The target is the crossover junction endodeoxyribonuclease RuvC from Katanobacteria.

Target sequence: MILFGVDPGTATTGYGVVSADSDGLMTSIDYGQIKTSKDLLMTERLWRIYNSTKVLVQKHKPDVMIVEQIFFNTNTKTAITVGQSRGIILLVAGEHKIPVFEYTALQAKMVLTGYGRSEKEVVRAKVAEFLNIKTTIKPIDASDALAIAICHGIKVLSKS

Starting minibinder sequence: DLDAQARRVIREVPPNRDFGDRFEVLLLYQKFRRTSDERERRKLVREAARALERAERRARRRQQ

In silico complex, binder last:
């Protein structure tokens, strides 16, 4: 099973691709980020996110997409812009008939460390250890995307 | 067979109510799947079984 994790954003969108075998071995296939310049119009930034996400989906042919669920705080402008990029990513999933699952950053931290307020570096180290990645995962958004993919893979394993 | 024993341990780990214990078991399983050294494989299965036992004890206490 190929799991495609996505951490939506406009300037940066993190992604991680994880393979899970039938016995629950998980392997990192790919990870990185989609970057868009803040100097671009939002329409152009969203178009680039769409095309880059589509390329990744066509390349990896994931069985499922896992998207970070937005945690709303006091910054309404940030919530709207993240929501726009998230909507584009969901559109790609719908276009390719890929089922979508959602996890919060809190859920990922709880799953990987047992503590919902864990620092991102602690979470990144757990992601690397779990997937046997021997280098520091860069960027941090890619680690966040891999983390939610692992969360879904773990949930699926418990049904075996 | 160590493979069958390891697979049984990951199937028996309690649901996501105690994430830390469950992740420890699953992490040990990832390491087990990546090593061919028989002594290390035995060590990892024993560690995973102990982690599962801890997770089961915590799950029982929460039901009480």

All structures and binding outcomes here are computational predictions, and none has been measured.

Carrying R11I+L26K+Y29H, the binder is predicted to interact with the target far more weakly than the starting design, which remains the baseline. The binder's Lys26 still lies against the target's Phe130 and Ile154, but brings a charge to a greasy surface that probably suits leucine better. His29 loses the hydrogen bond that Tyr29 made to the backbone of target Asp23, while Ile11 gains contact with that aspartate. The loss cannot be assigned to one swap.

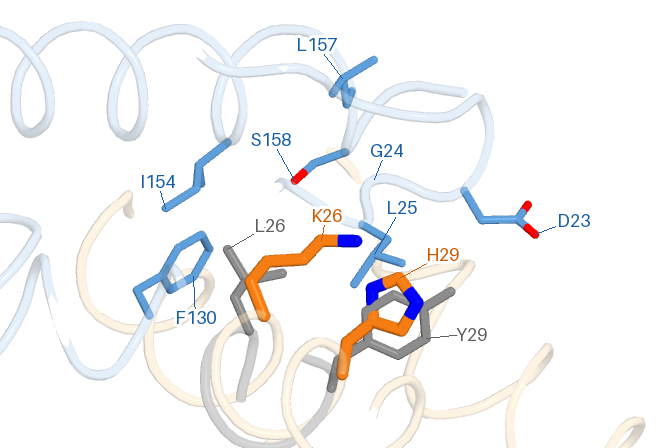
Y29H and L26K near target Asp23, Gly24, Phe130 and Ile154, with old side chains gray, new ones orange and target residues blue. In every panel, a dashed line is a polar contact in that particular model; some don't hold up in repeat predictions, and the text doesn't count them.

The model suggests that R8A+L26V+R34H leaves affinity lower than before, so the baseline stands. Binder position 8 has no steady contact either way, and Val26 keeps leucine's partners. His34 retains a hydrogen bond to the backbone of target Met26 but loses the one to Phe130, perhaps because it lacks arginine's reach.

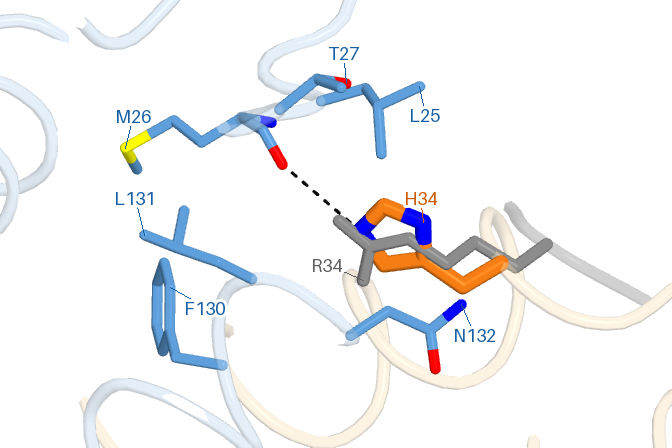
R34H beside target Leu25, Met26, Phe130, Leu131 and Asn132.

With G20H applied, binding is presumably enhanced, and this design becomes the baseline. Gly20, in the binder's second helix, only grazed the target. His20 hydrogen-bonds to the backbone of target Val111 and Gly114 and rests against Thr113 and Gly114, where a helix gives way to a loop. Such sites often expose backbone groups, which a polar ring seems well suited to engage.

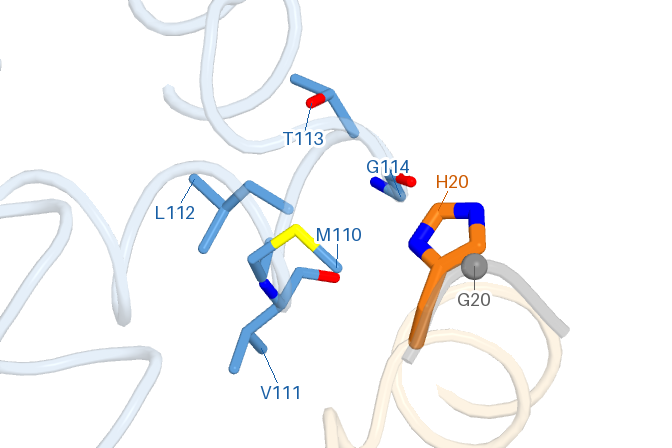
G20H beside target residues Met110 to Gly114.

Once Q30E is introduced, the modelled interaction weakens sharply, and the swap is dropped. The binder's Gln30 hydrogen-bonds to the backbone of target Gly24 and Met26 and lies against Leu25 and Phe130, whereas Glu30 makes only glancing contact. Glutamate is nearly the same shape, so the likely cause is chemical: it lacks the amide's hydrogen bond donor and puts a charge beside hydrophobic residues.

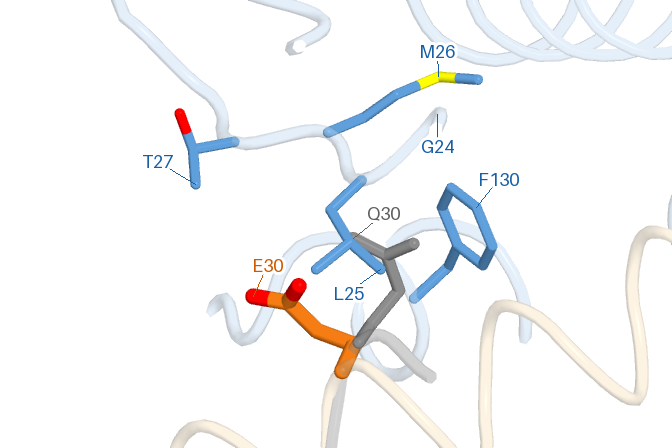
Q30E among target Gly24, Leu25, Met26 and Phe130.

Carrying F23W+K31M, the binder forms a weaker predicted interaction than the baseline, which is kept. Its Phe23 nestles among target Val111, Leu112, Lys126, Phe130, Ile150 and Ile154. Trp23 loses the valine and both isoleucines, suggesting that the larger ring fits this pocket poorly. Met31 also gives up Lys31's salt bridge to target Glu129, so either swap could be responsible.

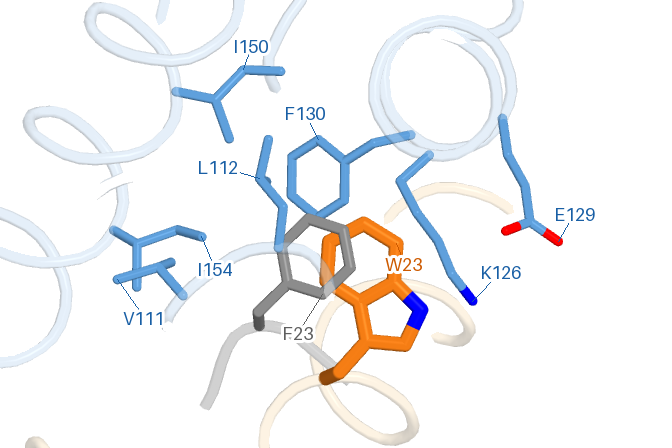
F23W among target Val111, Leu112, Lys126, Phe130, Ile150 and Ile154.

The model suggests that Y29G+R34L leaves affinity much lower, and neither swap is retained. Glycine removes the binder ring that covered target Asp23 and Gly24, and may also loosen the helix. Leu34 still reaches target Asn132 but cannot reproduce arginine's hydrogen bonds to the Met26 and Phe130 backbone. The binder as a whole shifts position.

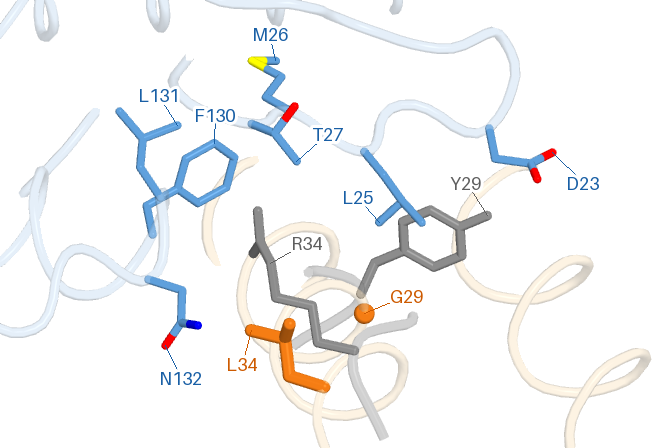
R34L and Y29G near target Asp23, Leu25, Met26, Phe130 and Asn132.

With F23M+Q30A+R33M applied, binding is presumably greatly reduced, and the baseline holds. The model cannot place this binder reliably, so its new contacts are unknown. The swaps remove the binder's pocket-filling ring, its backbone-binding amide and its salt bridge to target Asp21 all at once, and their separate costs cannot be told apart.

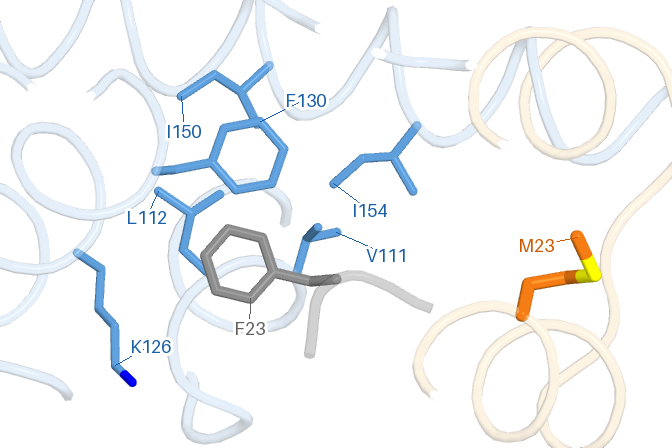
F23M laid onto the earlier design's pose, near target Val111, Leu112, Phe130 and Ile154.

Once R7K+L27Y+Y29N is introduced, the computed interaction weakens markedly, leaving the baseline unchanged. The binder's Tyr27 keeps leucine's contacts with target Glu129 and Phe130 and adds a hydrogen bond to Glu129. However, Lys7 loses hold of target Asp23, Asn29 only brushes it, and the binder's Gln30 no longer bonds to target Gly24. A new hydrogen bond need not improve the interface as a whole.

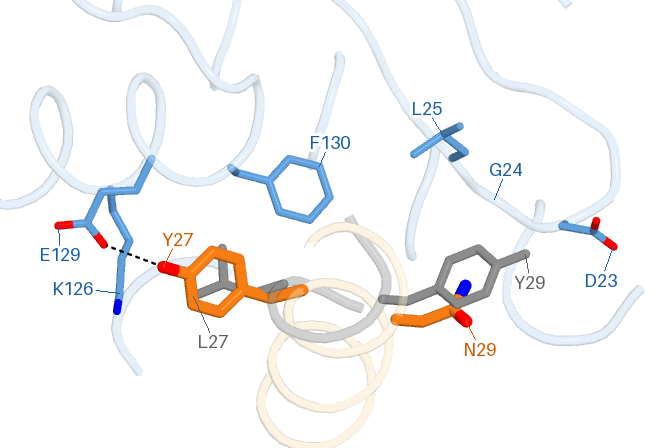
L27Y and Y29N near target Asp23, Gly24, Glu129 and Phe130.

Carrying R7K+F19E, the binder is predicted to interact more strongly than the baseline, and replaces it. This time Lys7, in the binder's first helix, forms a salt bridge with target Asp23, which Arg7 merely touched. Glu19 gives up phenylalanine's contact with target Lys155 and only skims Val111, Ile154 and Ser158. The salt bridge is a plausible contributor, but neither swap is tested alone.

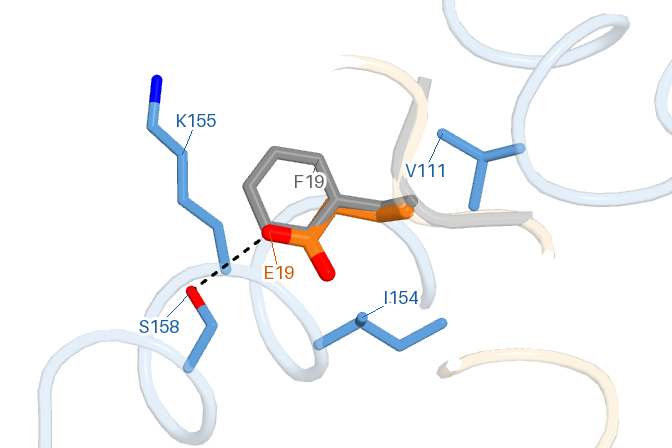
F19E near target Val111, Ile154, Lys155 and Ser158.

The model suggests that I10V+P14A+E19F leaves affinity higher than before, and all three swaps enter the baseline. Val10 and Ala14, in the binder's first helix, now meet target Leu157, and Ala14 also reaches Ser158; their predecessors made little or no contact. The restored Phe19 lies against target Val111 and Lys155, and the binder's Arg22 gains hydrogen bonds to the backbone of target Ile154 and Lys155. Smaller side chains and the removal of a proline may let the binder settle against this target helix, though the credit belongs to the set.

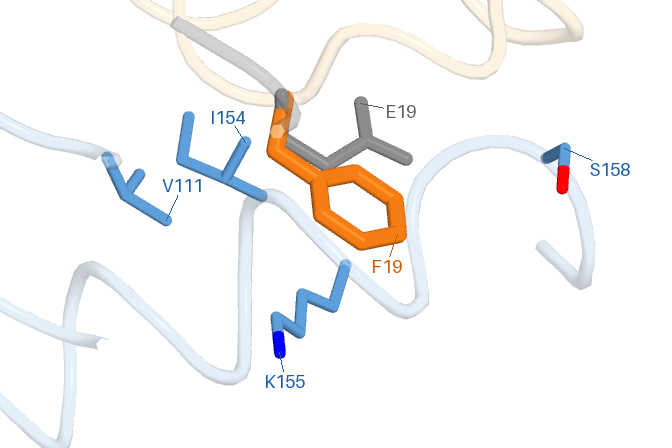
E19F near target Val111, Ile154, Lys155 and Ser158.

With F19L+R33K applied, binding is presumably maintained at about the same level, so the baseline stays. The binder's Leu19 keeps target Val111 and Lys155 and adds Ile154, suggesting that an aromatic ring is unnecessary here. Lys33 still touches target Leu25 but loses the salt bridge to Asp21, at no evident net cost.

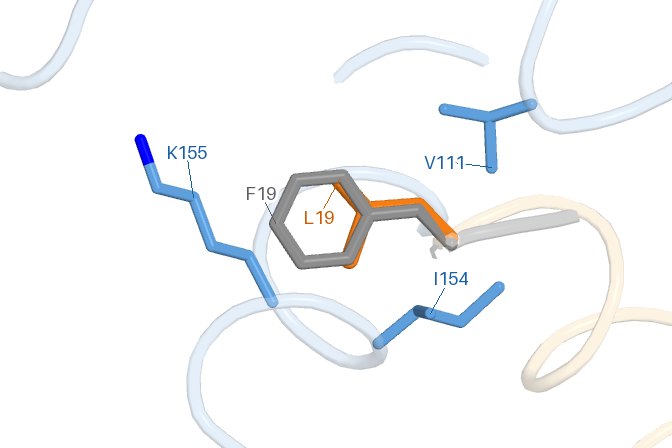
F19L beside target Val111, Ile154 and Lys155.

Once F23Q is introduced, the predicted interaction weakens drastically, and the binder keeps Phe23. Gln23 abandons the pocket for target Thr113 and Gly114, while the binder's His20 loses its hydrogen bond to target Val111. A new salt bridge from binder Arg11 to target Asp23 does not compensate. This lone swap shows how much the model relies on Phe23, probably because its ring fills a hydrophobic space that a polar amide cannot.

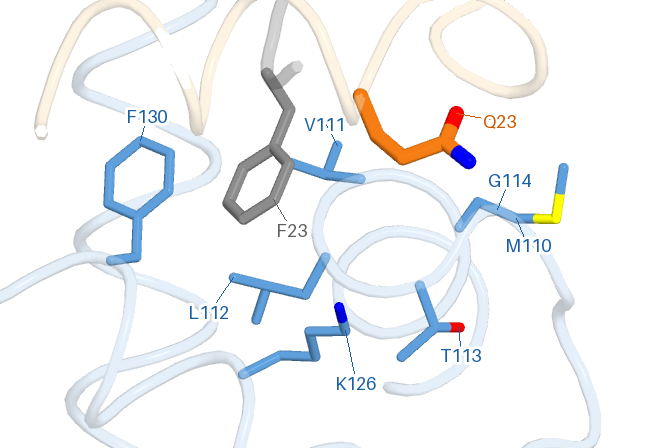
F23Q near target Val111, Leu112, Thr113, Gly114 and Phe130.

Carrying R22L+Q30N, the binder forms a weaker modelled interaction than the baseline, and the pair is discarded. Its Leu22 touches target Ile154 and Ser158 but cannot make arginine's hydrogen bonds to the backbone, and its Val10 and Ala14 lose contact with target Leu157. Asn30 preserves the bonds to target Gly24 and Met26, although it no longer reaches Phe130.

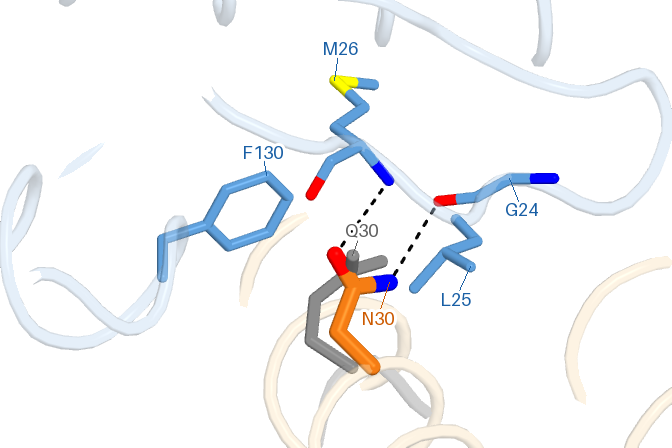
Q30N beside target Gly24, Leu25, Met26 and Phe130.

The model suggests that K7A+Q30N leaves affinity roughly where it was, and the baseline is retained. The binder's Asn30 again keeps its backbone hydrogen bonds, so the shorter amide appears adequate, which points to R22L as the likelier cause of the previous loss. Ala7 forfeits the salt bridge to target Asp23, implying that it is dispensable here, although a bridge from binder Glu24 to target Lys126 appears and may offset it.

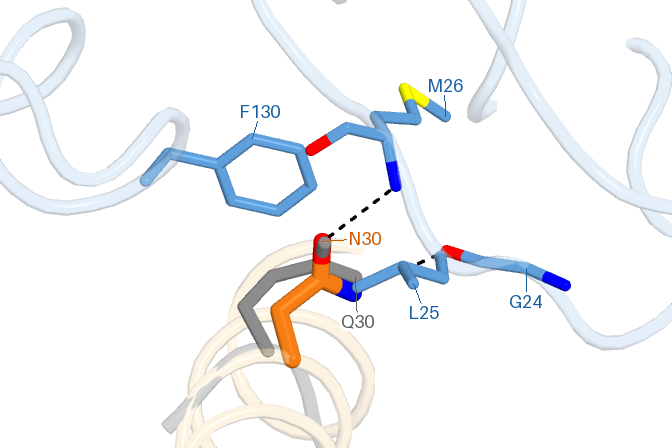
Q30N with target Gly24, Leu25, Met26 and Phe130.

With Y29H+R34M applied, binding is presumably reduced, and the baseline carries on. The binder's Tyr29 spanned target Asp23, Gly24 and Leu25, while the smaller His29 only grazes Asp23. Met34 is long and flexible like arginine, but lacks the donors to bond with the target's Met26 and Phe130 backbone. Both swaps thin the contacts at this end of the interface.

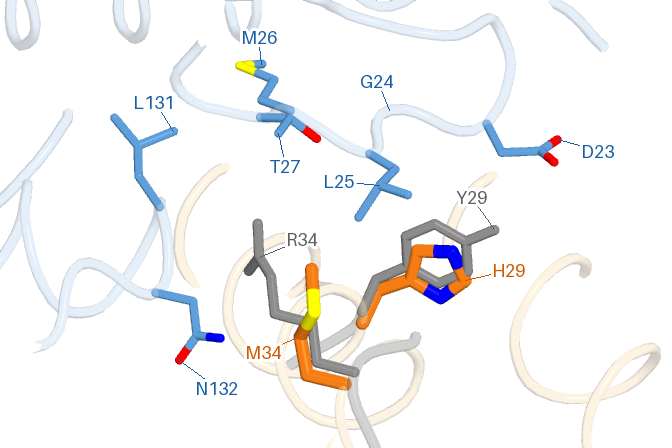
R34M and Y29H near target Asp23, Gly24, Leu25, Met26 and Asn132.

Once H20A+F23L+K31A is introduced, the predicted interaction weakens severely, and the swaps are rejected. No dependable placement emerges for the binder. It has lost His20's hydrogen bonds, Phe23's ring and Lys31's salt bridge together, so the round cannot say whether leucine alone would serve in the pocket.

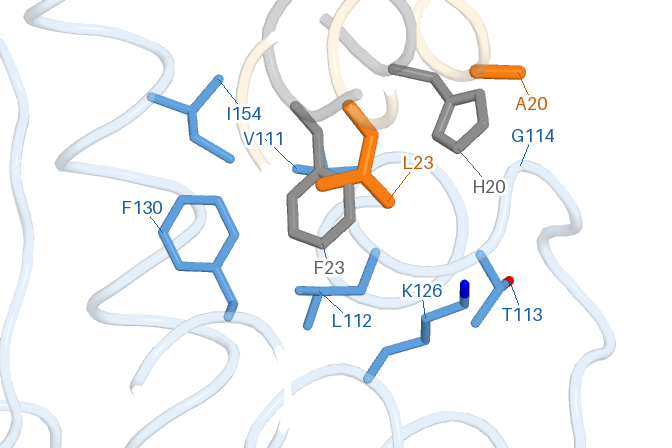
F23L and H20A near target Val111, Leu112, Gly114, Phe130 and Ile154.

Carrying Q5E, the binder forms a predicted interaction that about matches the baseline, which stays in place. Neither side chain at this position in its first helix makes steady contact with the target. The same swap that was so costly at binder position 30 thus has little effect away from the interface.

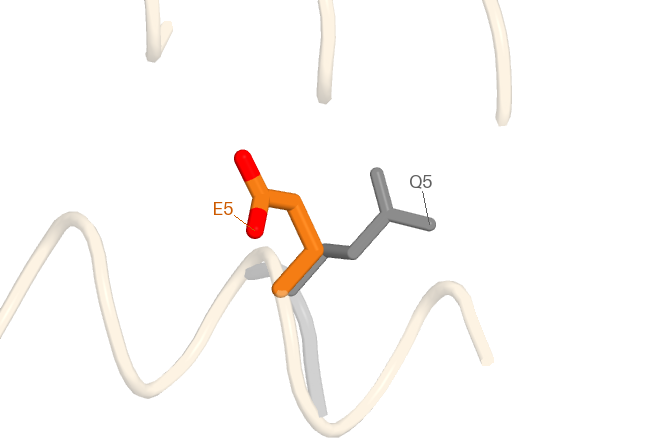
Q5E, with no target residue close enough to be drawn.

The model suggests that A14F+H20F leaves affinity lower than before, so neither swap is adopted. The binder's Phe20 lies against target Leu112, Thr113 and Gly114 but cannot make histidine's hydrogen bonds. Phe14 touches the same target residues as alanine, while binder Val10 loses target Leu157, possibly through crowding. Either change could explain the decline.

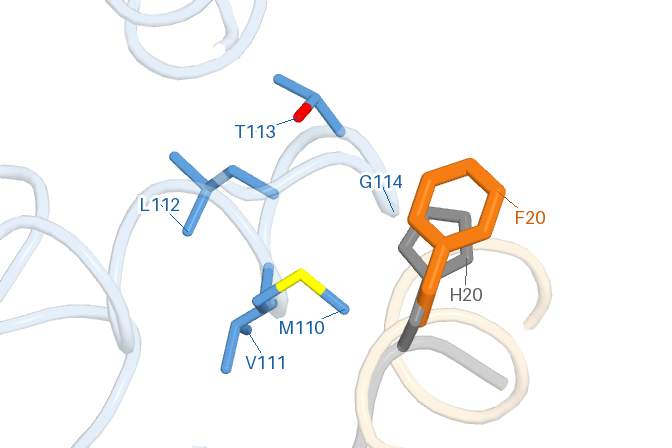
H20F beside target residues Met110 to Gly114.

The best design is the baseline established in round ten. It differs from the start by R7K+I10V+P14A+G20H, has a confidently modelled interface and is predicted to bind far more strongly.

Final sequence: DLDAQAKRVVREVAPNRDFHDRFEVLLLYQKFRRTSDERERRKLVREAARALERAERRARRRQQ

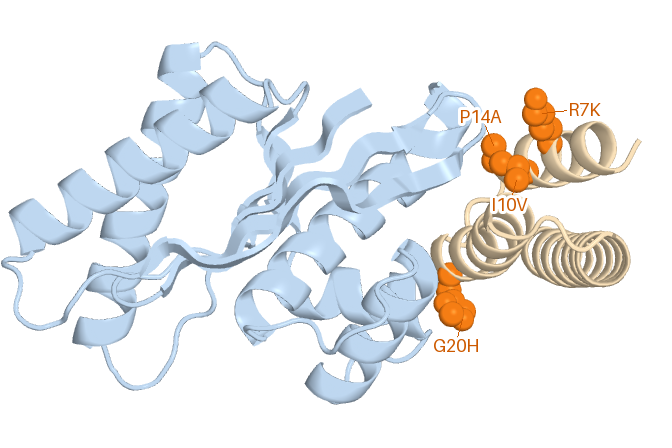
The whole final complex, with the target pale blue, the binder pale orange and side chains that differ from the start as orange spheres.

Against this target, the predictions favor a hydrophobic anchor flanked by side chains that hydrogen-bond to the target's backbone. The clearest preferences, each supported by a lone swap, lie in the binder's second helix: phenylalanine at 23 for the pocket around target Val111, Leu112, Phe130 and Ile154; histidine at 20 for the Val111 and Gly114 backbone; and a neutral amide at 30 for the Gly24 and Met26 backbone, where asparagine also seems to serve.

Combined swaps give weaker support for keeping the binder's Arg22 and Arg34 as backbone donors, Leu26 and Leu27 against target Phe130, Tyr29 over target Asp23 to Leu25, Lys31 by target Glu129, and small residues at 10 and 14 beside target Leu157. Binder positions 5, 7, 19 and 33 appear more forgiving. The predictions most clearly disfavor a polar side chain at 23 or a negative charge at 30, and they caution against adding bulk at the expense of fit or trading backbone hydrogen bonds for hydrophobic contact.